# Variants of an antibody Fv against Hfq

The target was the RNA chaperone Hfq from Acidobacteriota.

Target sequence: MINKPPINVQDGFFYQLRKDNTLVDVVLLSERKRLGRIKRFDKYALVLDVDGREEMIYKHAIASVSPTPVARPAAPAAPVPNPAPAP

Starting Fv, numbered sequentially along each chain: VH: EVQLQESGPSLVKPSQTLSLTCSVTGDPKSDQVWNWIRKFPGNKLEYMGYILLRSLTGYSPSLKSRISITRDTSKNQHYLQLNSVTSEDTATYYCASFERGGIPGMDYWGQGTTLTVSS VL: DIVMTQSHKFMSTSVGHRVSITCKASQDVNGYVAWYQQKPGQSPKLLIYWASNRYTGVPDRFTGSGSGTDFTLTISNVQSEDLADYFCQQLYSQHFTFGGGTKLEIK

All structures and binding effects described here were predicted computationally, and none was measured.

## The heavy CDR-H2 and CDR-H3 loops

Heavy L53Y, in CDR-H2, scored about level with the starting design and was not retained. Leucine had rested against target Asp51, whereas the larger tyrosine only grazed target Leu35 and Asp51, and heavy Arg100 lost its contact with target Leu35.

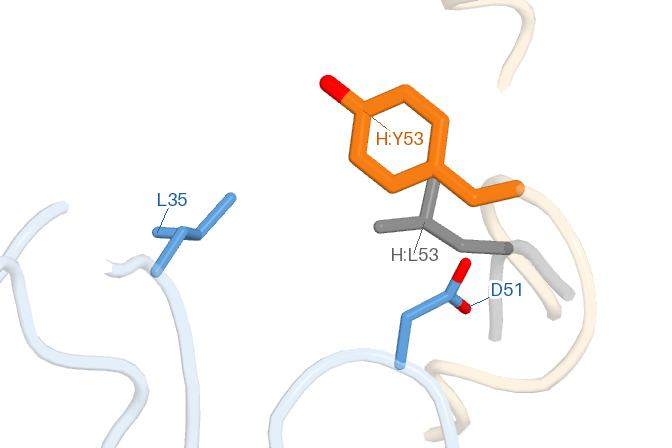
Heavy L53Y near target Leu35 and Asp51, with the old side chain gray, the new one orange and target residues blue. The close-ups each come from a single predicted structure, whose polar contacts are dashed; a bond that most other predictions lack is treated as absent in the text.

Heavy G101E, in CDR-H3, was computed to be roughly neutral and was not kept. Glutamate preserved the backbone hydrogen bond to target Ala74 and added a salt bridge to target Arg72, while light Trp50 gained packing against target Ala75 and Pro76. Contacts lost at target Leu35 and Ala71 may have offset these gains.

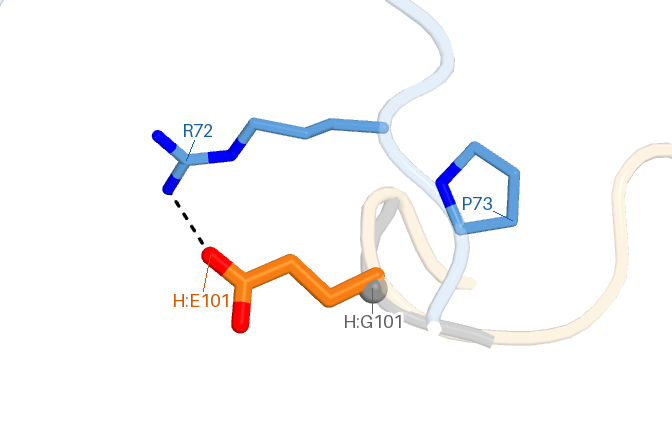
Heavy G101E near target Arg72 and Pro73, with the old binder superposed on the new pose.

Heavy L53I/S55N with light Y32I gave a much poorer predicted binder that could not be placed reliably. Heavy Ser55 had hydrogen-bonded to target Asp51 and Gly52, and light Tyr32 in CDR-L1 had lain against target Pro73. Disturbing either site could have contributed.

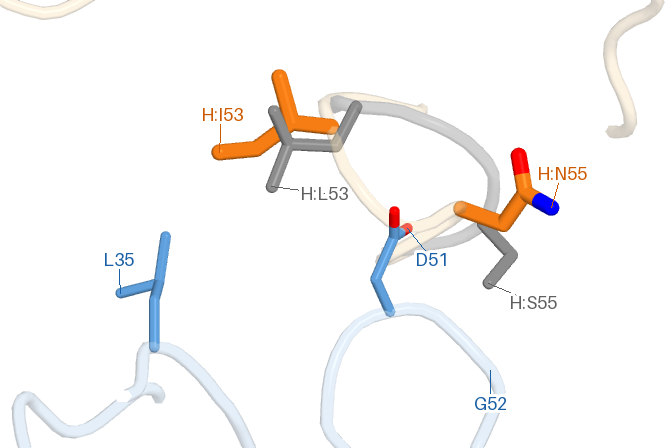
Heavy L53I/S55N, overlaid on the parent pose, near target Leu35, Asp51 and Gly52.

With heavy S55K/T57V/G101E, the modelled interface improved, and this variant became the parent sequence. Lys55 traded serine's side-chain hydrogen bonds for packing against target Gly52 but kept its backbone bond to target Asp51. Val57 likewise kept its backbone bond to target Arg37, and Glu101 again paired with target Arg72. Since G101E alone had been neutral, the gain probably involved the CDR-H2 mutations, though neither was isolated.

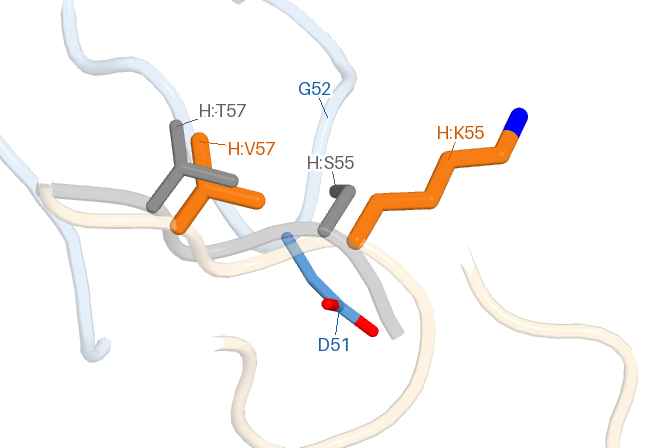
Heavy S55K/T57V near target Asp51 and Gly52.

Heavy R54H/V57W with light Y32V scored far below the parent sequence, and its placement was uncertain. Heavy Arg54 had formed a salt bridge with target Asp51, which a mostly neutral histidine would replace poorly. The bulky tryptophan or the loss of the ring beside target Pro73 might equally have been responsible.

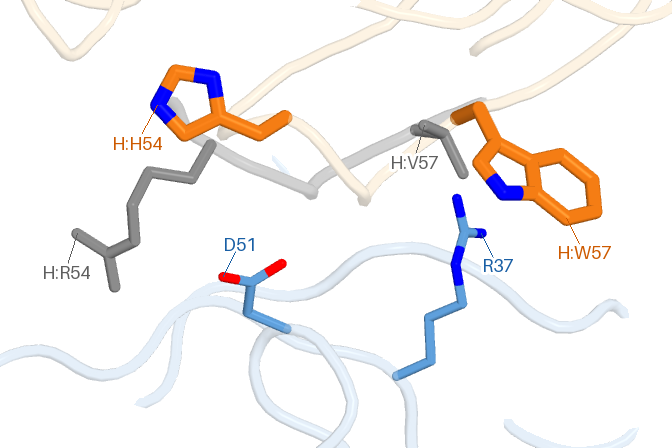
Heavy R54H/V57W near target Arg37 and Asp51.

## Around target Val70 to Pro76

Heavy F98W, in CDR-H3, was computed to be strongly unfavorable. Phenylalanine had sat against target Ala71, and no dependable complex emerged with tryptophan. This single mutation suggested that the site had little room for a larger ring.

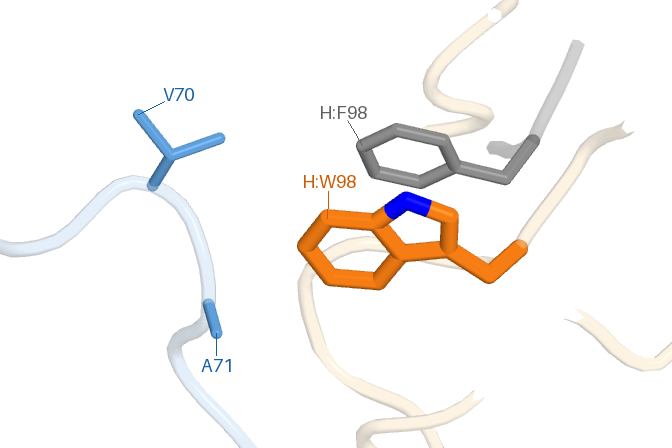
Heavy F98W near target Val70 and Ala71.

When heavy V33L was combined with light N53Y/L91R, the modelled interface deteriorated sharply, leaving the binding mode unresolved. Heavy Val33 in CDR-H1 had contacted target Val70, while light Asn53 (CDR-L2) and Leu91 (CDR-L3) had skimmed target Pro76 and Ala71, respectively. Added bulk or charge may have suited these nonpolar surfaces poorly.

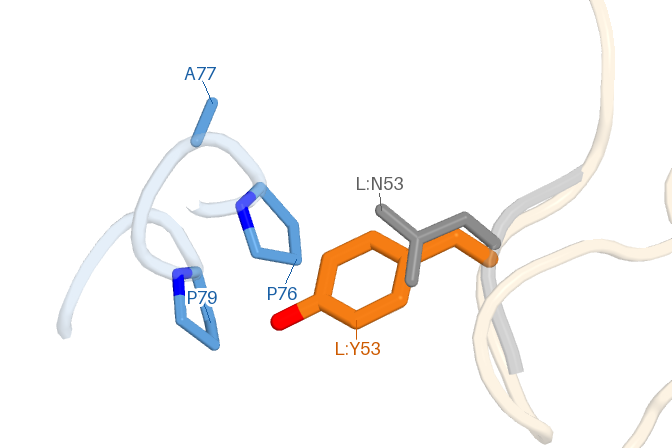
Light N53Y, overlaid on the parent pose, near target Pro76, Ala77 and Pro79.

Heavy L53S/E101P was a far poorer predicted binder, with no well-defined complex. Serine shortened the side chain that had met target Asp51. Proline removed the charge paired with target Arg72 and may have constrained the backbone that bonded to target Ala74.

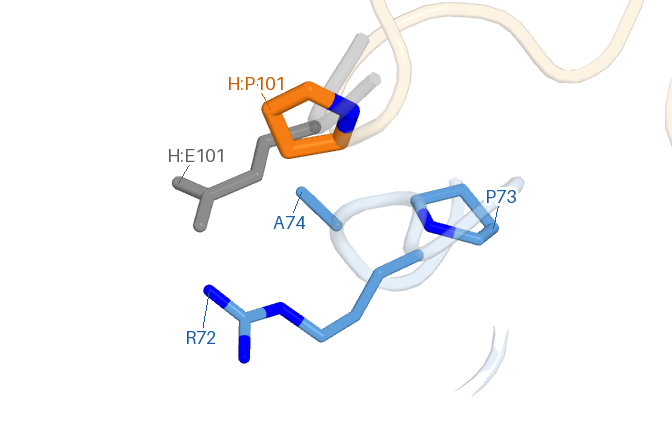
Heavy E101P, overlaid on the parent pose, near target Arg72, Pro73 and Ala74.

Heavy V57L with light Y32R/W50L scored below the parent sequence. Heavy Leu57 kept the backbone bond to target Arg37. Light Arg32 exchanged packing against target Pro73 for a hydrogen bond to the target Ala71 backbone, and light Leu50 in CDR-L2 lost contact with target Pro73 and Pro76. Aromatic rings pair well with proline, so their removal was a plausible cause.

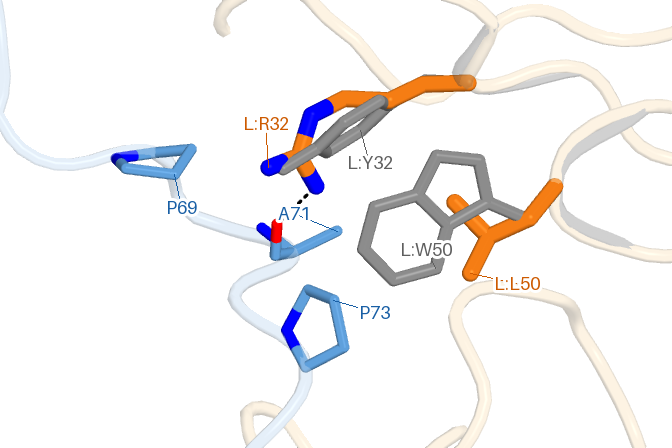
Light Y32R/W50L near target Pro69, Ala71 and Pro73, with the old binder superposed on the new pose.

## Heavy Arg100 and the surrounding loops

Heavy L53R/R100Y was computed to be highly unfavorable and yielded no trustworthy pose. Heavy Arg100 in CDR-H3 had hydrogen-bonded to target Thr68 and the backbone of target Pro69 and Val70, a network that tyrosine was unlikely to reproduce. The effect of L53R could not be separated.

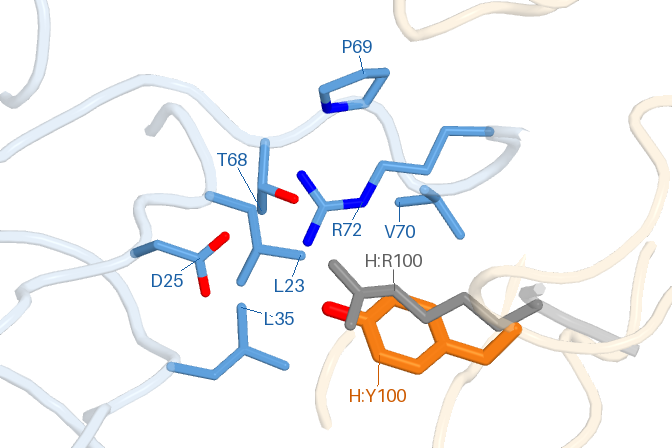
Heavy R100Y near target Thr68, Pro69, Val70 and Arg72.

Heavy L53Y/P104G was a better predicted binder and became the parent sequence. Both positions made only slight contact afterward: Tyr53 with target Leu35 and Asp51, and Gly104 in CDR-H3 with target Pro73, against which proline had packed. The backbone bond to target Ala74 moved from heavy Glu101 to Gly102, and light Asn53 settled against target Pro76. Because L53Y had earlier been neutral, a loop adjustment permitted by glycine was a likely explanation, although P104G was not tested alone.

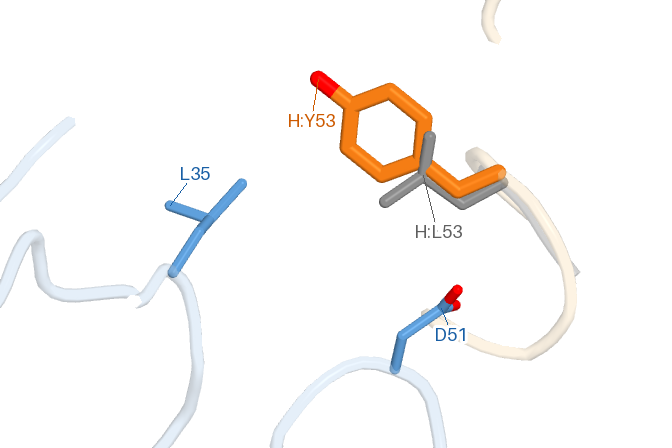
Heavy L53Y near target Leu35 and Asp51.

With heavy R100K, the modelled interface deteriorated. Lysine kept the bonds to the backbone of target Pro69, Val70 and Arg72, but lost the bond to target Thr68 and the packing against target Val70 and Arg72. Positive charge alone apparently did not replace arginine's broad, flat guanidinium group.

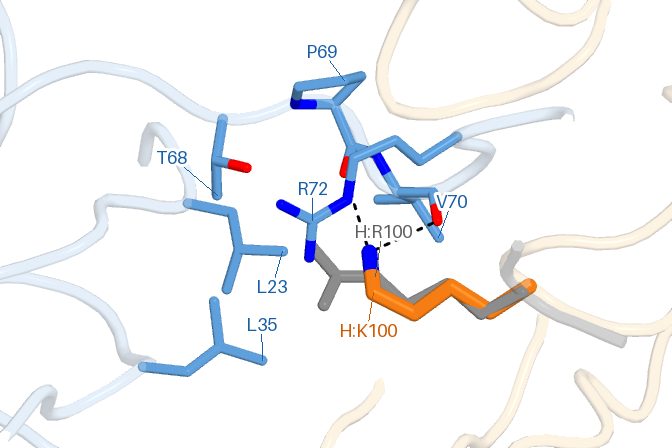
Heavy R100K near target Thr68, Pro69, Val70 and Arg72.

## The nonpolar surfaces at target Leu23 and Val70

Heavy Y50N/Y53H/L56R, all in CDR-H2, scored far below the parent sequence and had no reliable placement. Heavy Tyr50 had contacted target Val70 and hydrogen-bonded to target Arg37, while heavy Leu56 had leaned on target Leu23. The more polar replacements probably matched the hydrophobic contacts poorly.

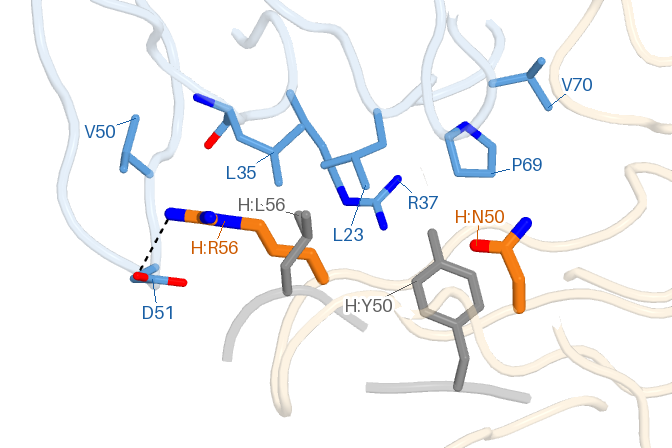
Heavy Y50N/L56R near target Leu23, Leu35, Arg37 and Val70.

Heavy E101I/G104R with light F96M gave a much poorer predicted binder. Heavy Ile101 touched target Ala74 instead of pairing with target Arg72, and heavy Arg104 found no steady partner. In CDR-L3, light Met96 only brushed target Val70, where phenylalanine had covered both Val70 and Ala71. Heavy Arg100 also lost contacts, so no single cause stood out.

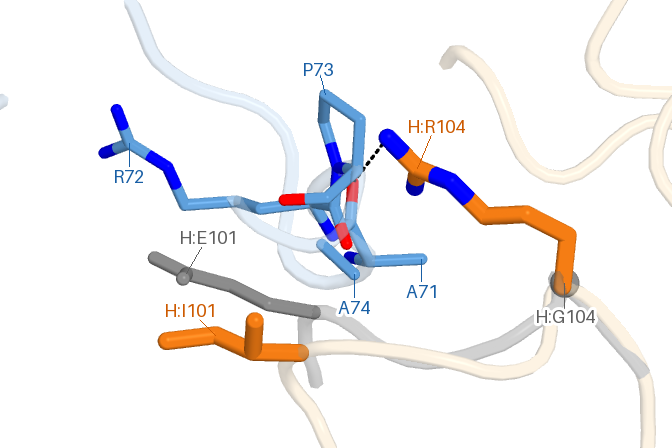
Heavy E101I/G104R near target Ala71, Arg72, Pro73 and Ala74.

Heavy Y50F was computed to be favorable and entered the parent sequence. Removing the hydroxyl eliminated the hydrogen bond to target Arg37, while the ring stayed against target Val70. That bond therefore appeared dispensable, but the contacts did not explain the gain.

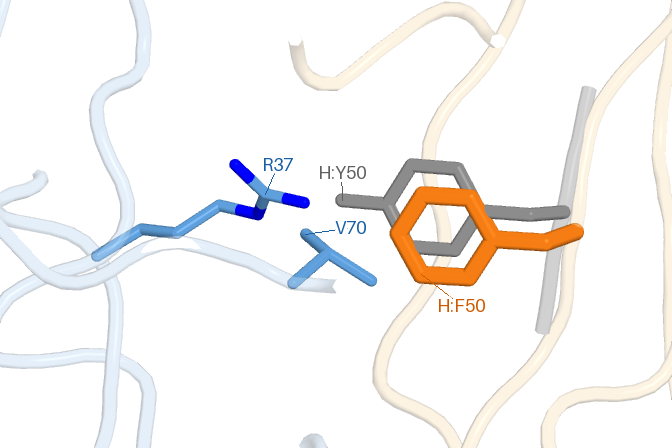
Heavy Y50F near target Arg37 and Val70.

With heavy R100F and light R54G/L91F, the modelled interface deteriorated greatly and could no longer be defined. Phenylalanine could not supply the side-chain hydrogen bonds of heavy Arg100, and light Phe91 may have crowded target Ala71. Light Arg54 in CDR-L2 had made no consistent target contact.

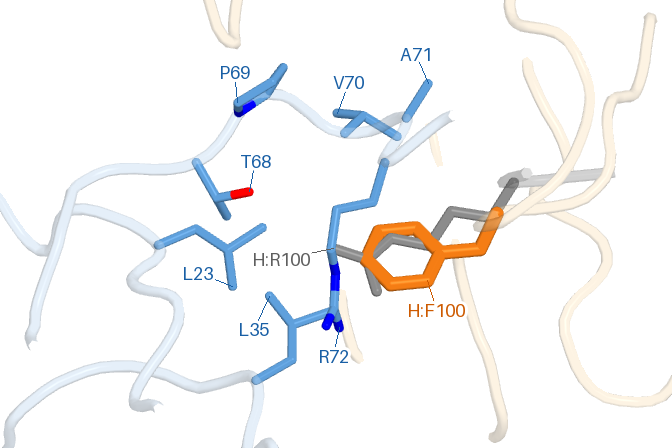
Heavy R100F near target Pro69, Val70, Ala71 and Arg72.

Heavy K55R/L56F scored far below the parent sequence, without a convincing pose. Heavy Lys55 had lain against target Gly52, and heavy Leu56 against target Leu23 and Leu35. Both mutations preserved chemical class, which pointed to size or shape as the difficulty.

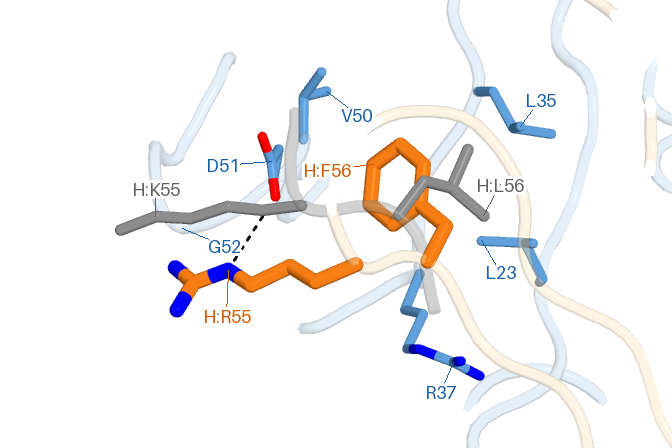
Heavy K55R/L56F near target Leu23, Leu35, Asp51 and Gly52.

Heavy R100K/G104L with light L91Y was computed to be strongly unfavorable, and its contacts could not be assigned. R100K alone had already been unfavorable. The added bulk near target Pro73 and Ala71 may have deepened the loss.

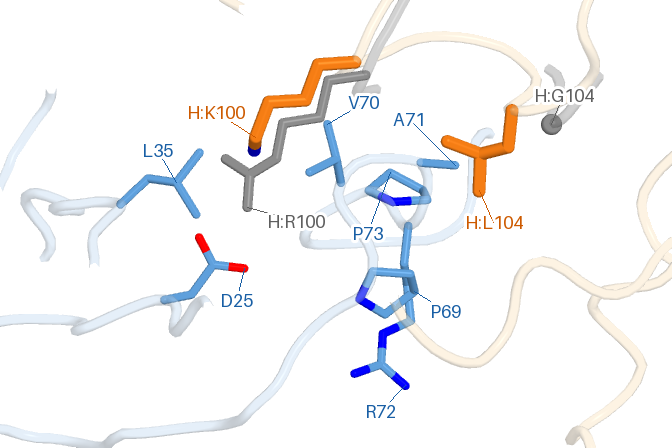
Heavy R100K/G104L near target Pro69, Val70, Arg72 and Pro73.

## The whole interface

The best design carried heavy Y50F/L53Y/S55K/T57V/G101E/P104G and an unchanged light chain. It was a far better predicted binder than the starting Fv, with an interface modelled at moderate confidence.

Final Fv: VH: EVQLQESGPSLVKPSQTLSLTCSVTGDPKSDQVWNWIRKFPGNKLEYMGFILYRKLVGYSPSLKSRISITRDTSKNQHYLQLNSVTSEDTATYYCASFEREGIGGMDYWGQGTTLTVSS VL: DIVMTQSHKFMSTSVGHRVSITCKASQDVNGYVAWYQQKPGQSPKLLIYWASNRYTGVPDRFTGSGSGTDFTLTISNVQSEDLADYFCQQLYSQHFTFGGGTKLEIK

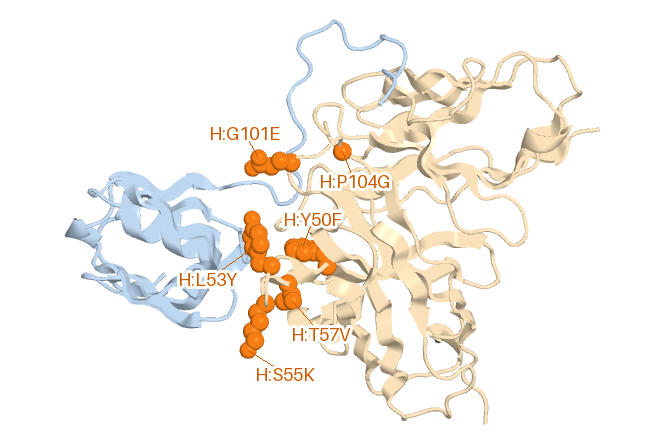
The final complex, with the target pale blue, the binder pale orange and side chains that differ from the start as orange spheres.

Along target Pro69 to Pro76, the predictions favored arginine at heavy 100 to bond to the target backbone, and phenylalanines at heavy 50 and 98 against target Val70 and Ala71. Light Leu91 and Phe96 completed that nonpolar patch, while aromatic light Tyr32 and Trp50 met the target prolines. An acid at heavy 101 facing target Arg72 and glycine at heavy 104 were favored only within combinations.

In CDR-H2, the favored arrangement kept backbone bonds to target Asp51 and Arg37, with heavy Leu56 against target Leu23 and Leu35, and it accommodated heavy Tyr53, Lys55 and Val57. The predictions disfavored replacing heavy Arg100 or enlarging heavy Phe98. Less certainly, since these mutations came in groups, they also disfavored removing the light-chain aromatic rings or adding bulk or charge at heavy 56 and light 91.